# Redesigning a minibinder for a bacterial ATP-binding protein

Target, a bacterial ATP-binding protein: MCLEIKQNNSKTLSVDALNSNLQTVTDFVDGVLEENGCPVKAQLQIDLCVEEIFVNIANYAYGDGCGKAEITVENSGGSIVLTFKDSGVPYNPLEKADPDITLSADERQIGGLGIFLVKKNMDSVSYRYEDGKNIFSMTKKI

Starting binder: MLSPRERERLRMRAYTLSRIEKTTGFVVDEIRAGETYPTLQDAFLAAIYFGQKARQARDEYPLDGNEVWRRGRALIEAALAEVRALPPDQ

A model of the two together, with the target as the first chain:
Amino acid sequence: MCLEIKQNNSKTLSVDALNSNLQTVTDFVDGVLEENGCPVKAQLQIDLCVEEIFVNIANYAYGDGCGKAEITVENSGGSIVLTFKDSGVPYNPLEKADPDITLSADERQIGGLGIFLVKKNMDSVSYRYEDGKNIFSMTKKI
Amino acid sequence: MLSPRERERLRMRAYTLSRIEKTTGFVVDEIRAGETYPTLQDAFLAAIYFGQKARQARDEYPLDGNEVWRRGRALIEAALAEVRALPPDQ
């Protein structure tokens, strides 16, 4: 039997946007990546980026309230596309200034490092705000 | 008896420290390779990011977190020293 897999598959997880759910999110993402034959290097890069994006939602999207994060992972023609949706305050992390090591003598004062890391490890990133939701997408060729 | 919050903190500790150990070799290899972090500035910023994450975990979980952080920092600093020694424009 010859199995040719056309991967338009997407899988979606919805969890409370809490730091205690990070492992559940990364386990979900890793499961989809393993099903799609993702190389170990790309999986490590994706895991770092998933943590950064999810923890930002958990810490800042809902202030002192609570809300959901929805994570969709799909294989689109040999690229993994991850999409994070939340219904929190509108926030585009791509508008942060690039980090500038020359302006700070104290490394603890350098901001924007999370999104810098995401941009370096992923092939593309995008943001939109639509229907009351922040929608952040990132893509990695595997 | 551990409270539910303390049990969750213990699980998060194990997960956080294991993740730092797993990524130490990966980050070192990527700094040395110069593909993900192709400039000296990129390598410094990646190292600072990792250092901030590991320091936060050490501050939250000082006993075991301090040891994992110290080992990871030493490896990262060695890789940065190698990259720093290269001629400009590499």
């Amino acid at each position: 039997m010859c199995l040719e897999i056309k991967q338009n598959n997407s899988k979606t997880l919805s969890v409370d946007a809490l730091n205690s759910n990070l492992q559940t999110v990364t386990d979900f993402v890793d499961g989809v990546l393993e099903e799609n034959g993702c190389p170990v290097k790309a999986q490590l890069q994706i895991d770092l980026c998933v943590e950064e994006i999810f923890v930002n939602i958990a810490n800042y999207a809902y202030g002192d309230g609570c809300g959901k994060a929805e994570i969709t992972v799909e294989n689109s023609g040999g690229s993994i596309v991850l999409t994070f949706k939340d219904s929190g305050v509108p926030y585009n992390p791509l508008e942060k200034a690039d980090p500038d090591i020359t302006l700070s003598a104290d490394e603890r004062q350098i901001g924007g490092l999370g999104i810098f890391l995401v941009k370096k490890n992923m092939d593309s990133v995008s943001y939109r705000y639509e229907d009351g939701k922040n929608i952040f997408s990132m893509t990695k060729k595997i | 008896m551990l409270s539910p919050r303390e049990r969750e903190r213990l699980r998060m500790r194990a997960y956080t420290l294991s993740r730092i150990e797993k990524t130490t070799g990966f980050v070192v290899d990527e700094i040395r390779a110069g593909e993900t972090y192709p400039t000296l500035q990129d390598a410094f910023l990646a190292a600072i990011y990792f250092g901030q994450k590991a320091r936060q975990a050490r501050d939250e979980y000082p006993l075991d977190g301090n040891e994992v952080w110290r080992r990871g920092r030493a490896l990262i600093e060695a890789a940065l020293a190698e990259v720093r020694a290269l001629p400009p424009d590499q």

All structures and binding changes described here are computed predictions, not laboratory measurements.

## 1. F26S/A46L/K53I

Binder F26 rests against target K41, L44, Q45 and L48, binder A46 grazes target F116, and binder K53 forms a salt bridge with target E51. How well does the design bind after F26S/A46L/K53I?

Far less well than before, the prediction says. The variant has no reliable placement on the target. Losing both an aromatic ring and a charge pair could explain this, though the substitutions cannot be judged separately.

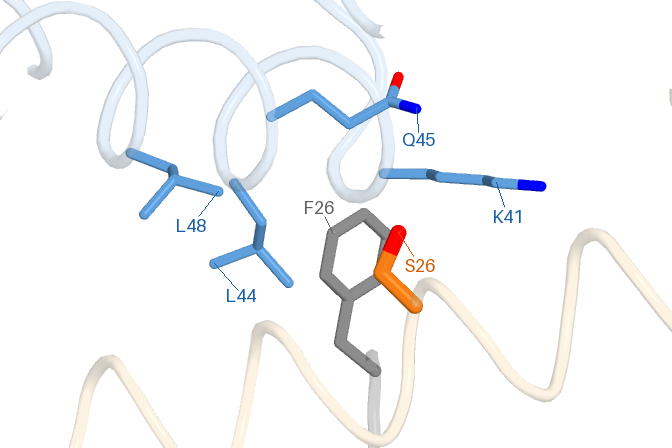
F26S beside target K41, L44, Q45 and L48, with the old side chain gray, the new one orange and target residues blue. Each close-up shows one of several predicted models, with close polar atoms joined by dashes; only those that persist from model to model count as bonds in the text.

## 2. E30F/T36L

Binder E30 pairs with target K41, while T36, in the binder's loop, lies against target K120 and N121. Is binding up, down or flat after E30F/T36L?

Predicted binding is sharply down, and the docking becomes uncertain. Both substitutions put greasy side chains where the partners are polar, a likely mismatch.

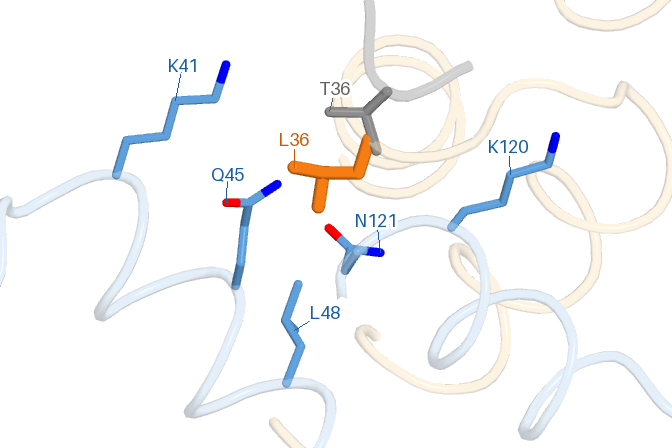
T36L overlaid on the earlier pose, with target K41, Q45, L48, K120 and N121.

## 3. E8G/K22I/T36S

In the binder's first helix, E8 brushes target S20 and K22 leans on target L44; loop residue T36 meets target K120 and N121. Does E8G/K22I/T36S undermine what the design already does well?

Yes, it is predicted to undermine binding severely, leaving no trustworthy complex. Glycine may loosen the helix, and serine lacks the methyl group that may help threonine fit.

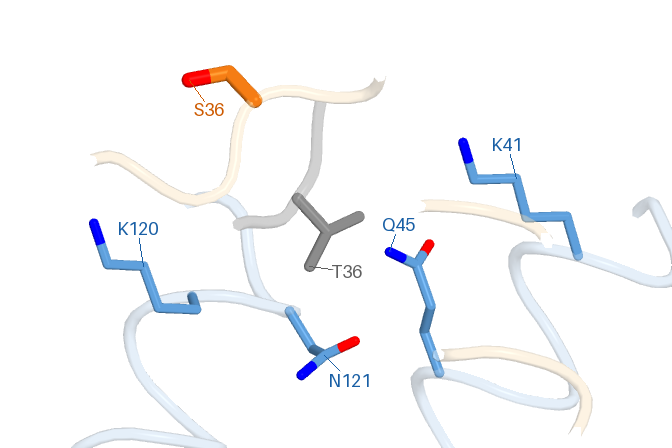
T36S overlaid on the earlier pose, with target K41, Q45, K120 and N121.

## 4. Y15V/D42Q/R55Y

Binder Y15 touches target L22 and Q23 and hydrogen-bonds to T26. Binder D42 and R55 form salt bridges with target K120 and E107, and touch F116 and R108, respectively. Should I prioritize Y15V/D42Q/R55Y when choosing binders to make?

No, expected binding falls steeply. The new contacts cannot be established, but valine cannot make tyrosine's hydrogen bond and neutral residues cannot keep the salt bridges, so several losses probably add up.

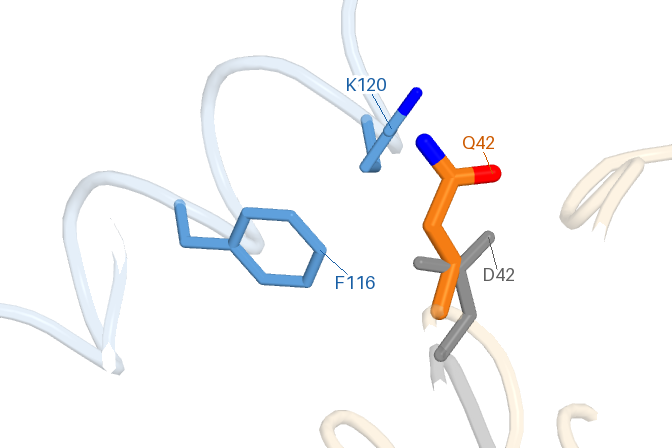
D42Q beside target F116 and K120.

## 5. E8S/E35L/L45V

Binder E8 skims target S20, binder E35 pairs with target K41, and binder L45 nestles among target P99, L113 and F116. In which direction does E8S/E35L/L45V shift binding?

Strongly downward in the prediction, with no dependable binding geometry. Valine may be too short for that hydrophobic patch, and the loop also gives up a charge that complements the target's lysine.

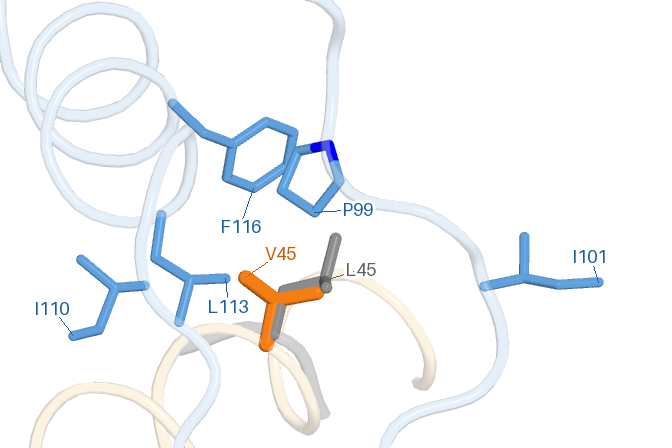
L45V among target P99, I101, I110, L113 and F116.

## 6. E8Y/T23I/F26Q

Binder E8 and T23 just reach target S20 and L48, respectively, while binder F26 covers the patch around target L44. If the design acquired E8Y/T23I/F26Q, which way would binding move?

Downward, by a large computed margin. Where the variant sits is unclear. Flexible, polar glutamine is plausibly a poor replacement for a flat hydrophobic ring, although the other substitutions may contribute.

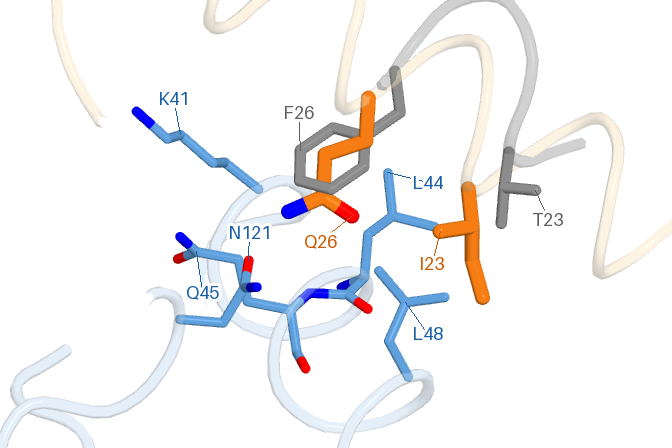
F26Q and T23I overlaid on the earlier pose, with target K41, L44, Q45, L48 and N121.

## 7. R19K/F26S

Binder R19 forms a salt bridge with target E51, and binder F26 lies along the same target helix, from K41 to L48. How well does the design bind after R19K/F26S?

It is expected to bind much less well, and no convincing complex emerges. Lysine keeps the positive charge, so suspicion falls on the missing ring, as in variants 1 and 6. None of them changes binder F26 alone, however.

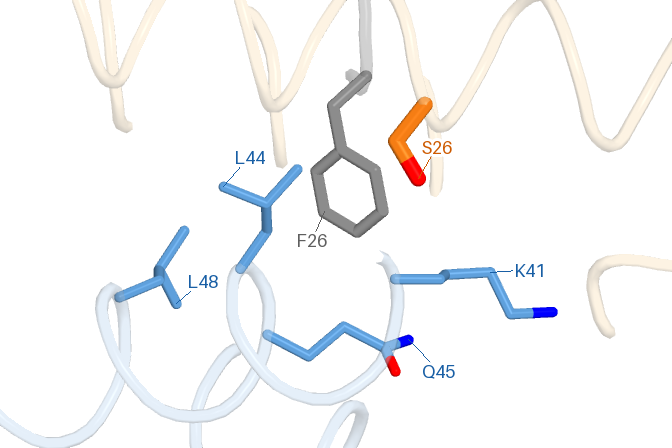
F26S beside target K41, L44, Q45 and L48.

## 8. Q41R/G51R/G72A

Q41 and G51 in the binder's second helix, and G72 in its third, have no lasting contact with the target. Is binding up, down or flat after Q41R/G51R/G72A?

Up, as modelled, and this variant replaces the starting binder as the working design. Binder R41 hydrogen-bonds to the backbone of target P99, and binder R51 grazes target E107. Binder D42 and F50 gain packing against target K120 and L117, respectively. Arginine's reach may help engage the target's loop, while replacing glycines may steady the helices.

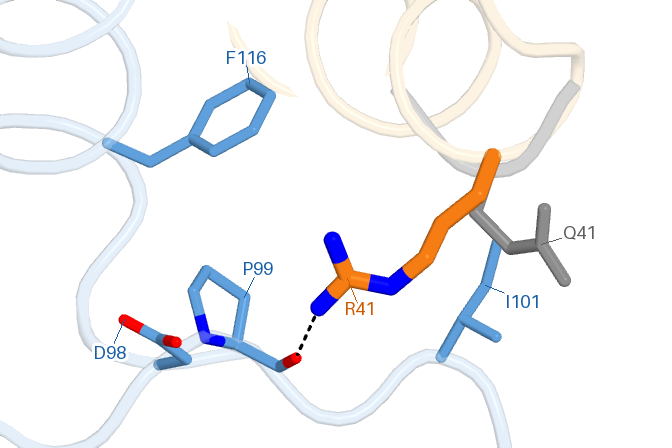
Q41R beside target D98, P99, I101 and F116.

## 9. L10R/F44L/E67P

Binder F44 rests on target I101, whereas binder L10 and E67 make no consistent target contact. Does L10R/F44L/E67P undermine the working design?

No, it builds on it: predicted binding improves, and all three substitutions carry forward. Binder L44 still meets target I101. Binder E8 and V27 settle against target S20 and L48, though binder Q52 loses its hydrogen bond to the backbone of target E107. Leucine seems sufficient here, but the contacts do not clearly explain the gain.

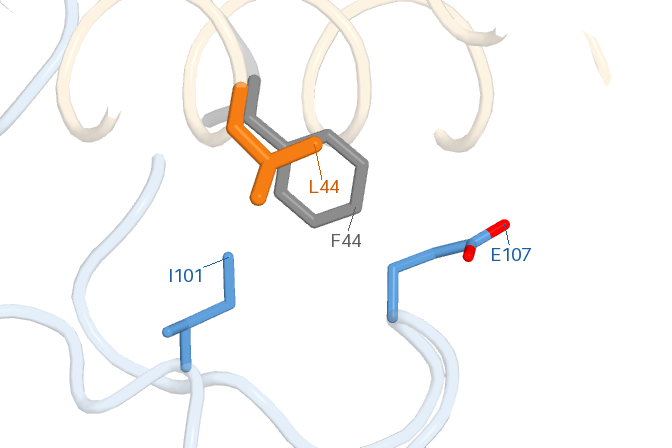
F44L beside target I101 and E107.

## 10. M12Q/Y15S/V27I

Binder M12 lies against target N19 and S20, binder Y15 engages target L22, Q23 and T26, and binder V27 touches target L48. Does M12Q/Y15S/V27I deserve priority?

No, computed binding drops a long way. Binder I27 keeps its partner, but Q12 and S15 hold no steady contact, and binder E8 and R11 lose their interactions around target S20 and Q23. Methionine and tyrosine together appear to anchor this end of the first helix.

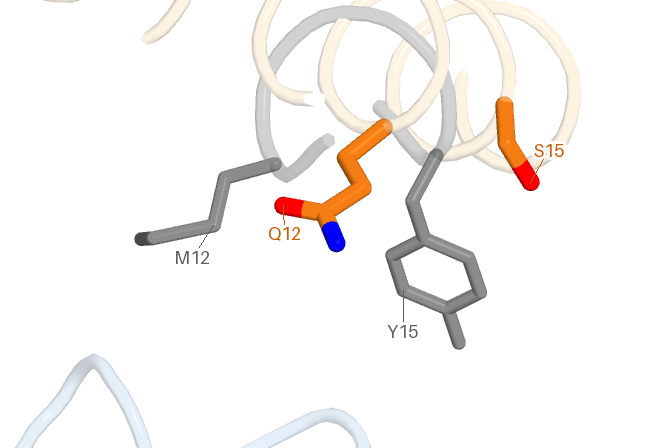
Y15S and M12Q, with the old binder overlaid on the new pose and no target residue near enough to draw.

## 11. P38Q/R41L/Q52H

Binder R41 hydrogen-bonds to the backbone of target P99. Binder P38 lightly touches target K120, as binder Q52 does target E107 and L113. What direction does binding take with P38Q/R41L/Q52H?

Predicted binding deteriorates greatly, and the binder's placement is unresolved. Leucine's side chain cannot donate a hydrogen bond, and removing proline may slacken the binder's loop.

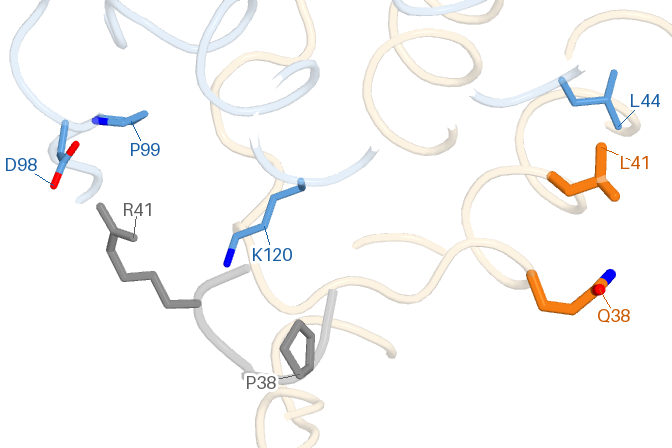
R41L and P38Q overlaid on the earlier pose, with target L44, D98, P99 and K120.

## 12. Y15R/A46V/K53W

Binder Y15 sits against target L22, Q23 and T26, binder A46 brushes target F116, and binder K53 pairs with target E51. Were the working design to acquire Y15R/A46V/K53W, where would binding go?

Far downward, according to the prediction. Binder R15 keeps target Q23 and gains a salt bridge to D27, but gives up L22 and T26. Binder V46 and W53 make only glancing contacts, and binder E8 and R11 again lose their hold. The new charge pair apparently cannot offset these losses.

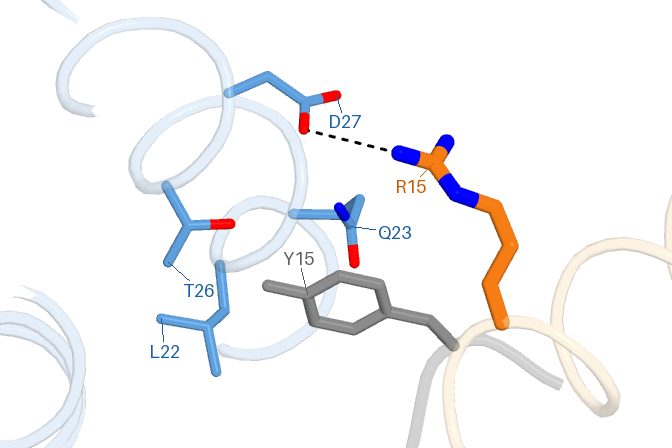
Y15R beside target L22, Q23, T26 and D27.

## 13. R11Y/L44Y

Binder R11 hydrogen-bonds to target Q23 and the backbone of S20, while binder L44 touches target I101. How well does the design bind after R11Y/L44Y?

Less well than before, as computed. Binder Y11 keeps only the bond to target Q23. Binder Y44 retains target I101 and hydrogen-bonds to E107, which also pairs with binder R84, but binder I48 loses its packing against target I110. The added polar contacts may be worth less than the lost packing and backbone bond.

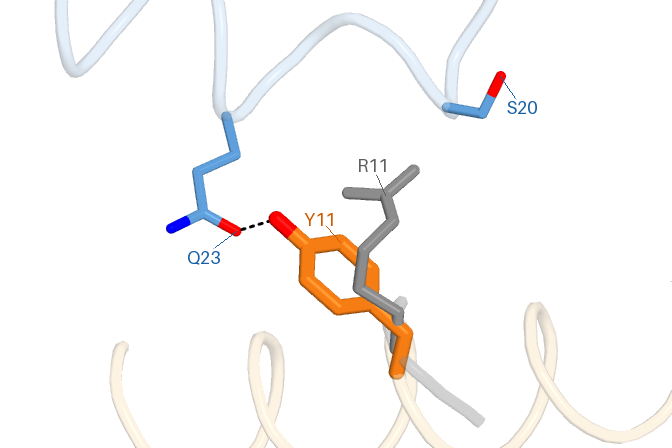
R11Y beside target S20 and Q23.

## 14. R19N/I48W/F50M

Binder R19 pairs with target E51, binder I48 contacts target I101, E107 and I110, and binder F50 meets target L48 and L117. Up, down or flat after R19N/I48W/F50M?

Predicted binding is roughly flat, so the working design stays. Binder N19 hydrogen-bonds to target E51, binder W48 keeps target I101 and I110, and binder M50 has no regular partner. Binder Y49 gains packing and binder K53 pairs with target E52, while binder E8 and V27 lose contacts. These changes may cancel out.

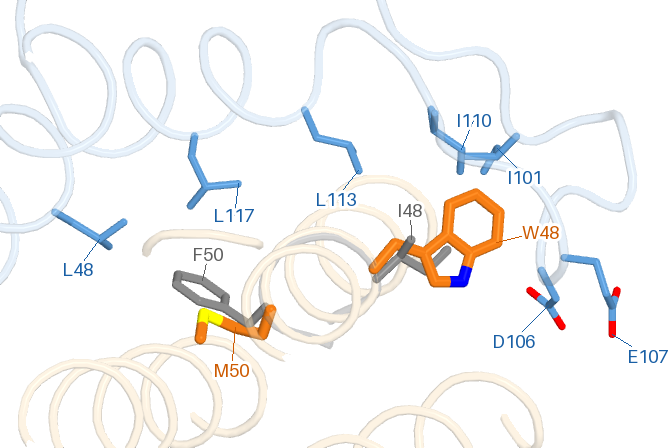
I48W and F50M with target residues including L48, I101, E107, I110 and L117.

## 15. R19M/R73L

Binder R19 holds its salt bridge to target E51, while R73, in the binder's third helix, has no stable target contact. Does R19M/R73L undermine the working design?

No, modelled binding improves, and this becomes the working design. Binder M19 only skims target D47, which now forms a salt bridge with binder K22. The arginine's charge pair thus seems dispensable, as variant 14 suggests. The new pairing may help, but neither substitution can be credited alone.

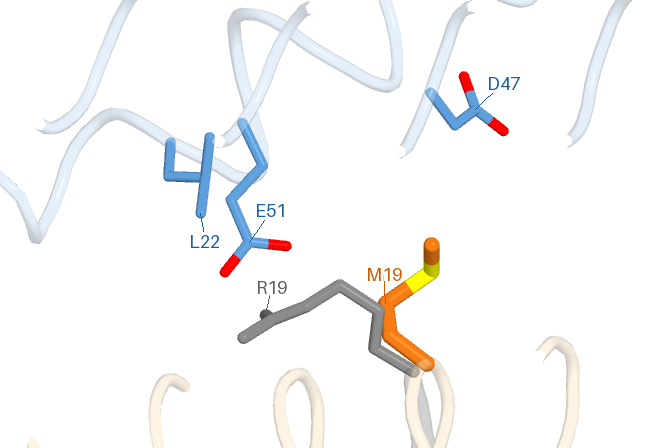
R19M beside target L22, D47 and E51.

## 16. R11Y/T36N/D42V

Binder R11 now just brushes target S20 and Q23. Binder T36 hydrogen-bonds to target Q45 and touches K120 and N121, while binder D42 lies against target F116 and pairs with K120. Should I put R11Y/T36N/D42V high on my list?

No, expected binding falls heavily, with no credible docked arrangement. Two substitutions alter partners of target K120, one removing the complementary charge, so disruption there is a reasonable guess.

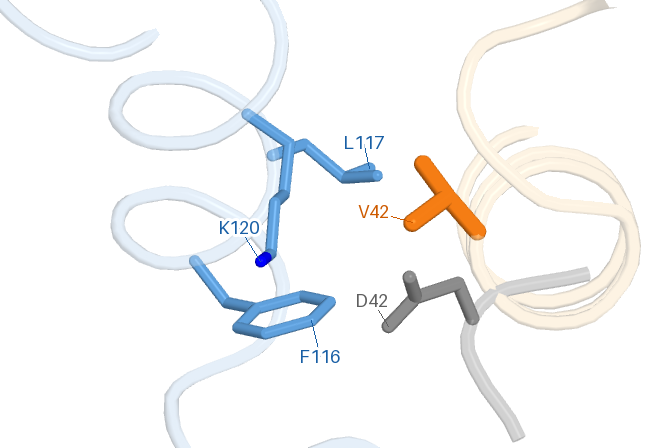
D42V beside target F116, L117 and K120.

## What does this target want from a binder?

The best design is variant 15, which carries L10R/R19M/Q41R/F44L/G51R/E67P/G72A/R73L and is predicted to bind far better than the start.

Its sequence: MLSPRERERRRMRAYTLSMIEKTTGFVVDEIRAGETYPTLRDALLAAIYFRQKARQARDEYPLDGNPVWRRALALIEAALAEVRALPPDQ

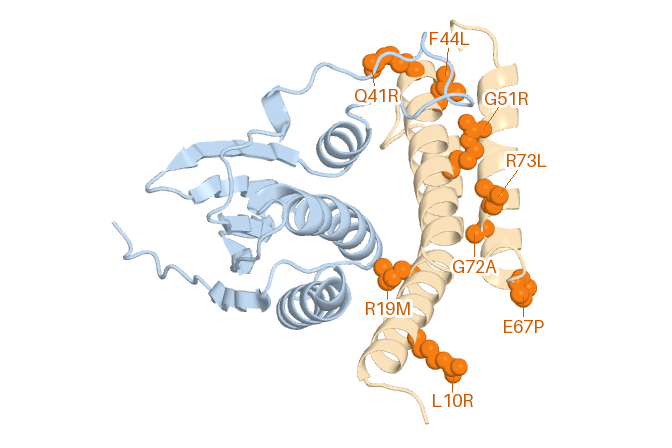
The final complex, with the target pale blue, the binder pale orange and side chains that differ from the start as orange spheres.

On the binder's first helix, the predictions favor aromatic rings: Y15 against target L22, Q23 and T26, and F26 against target K41, L44 and Q45. Binder M12 adds packing at target N19 and S20. On the second helix, they favor hydrophobic bulk at L44, L45, I48, Y49 and F50, which together cover target L48, P99, I101, I110, L113, F116 and L117.

Around this core, they favor complementary charges: binder E30 and E35 with target K41, binder D42 with target K120, and binder K22, R51 and K53 with target D47, D106 and E51, respectively. Binder R41 supplies a long hydrogen-bond donor for the target's backbone, and binder T36 and Y37 fit against target K120 and N121.

The predictions disfavor variants that remove the rings at binder positions 15 or 26, replace T36, shorten L45 or neutralize E30, E35, D42 or K53. Binder position 19 is more tolerant, and all the improving variants include substitutions at positions with no steady target contact beforehand. Because every variant combines substitutions, these preferences for individual positions remain inferences.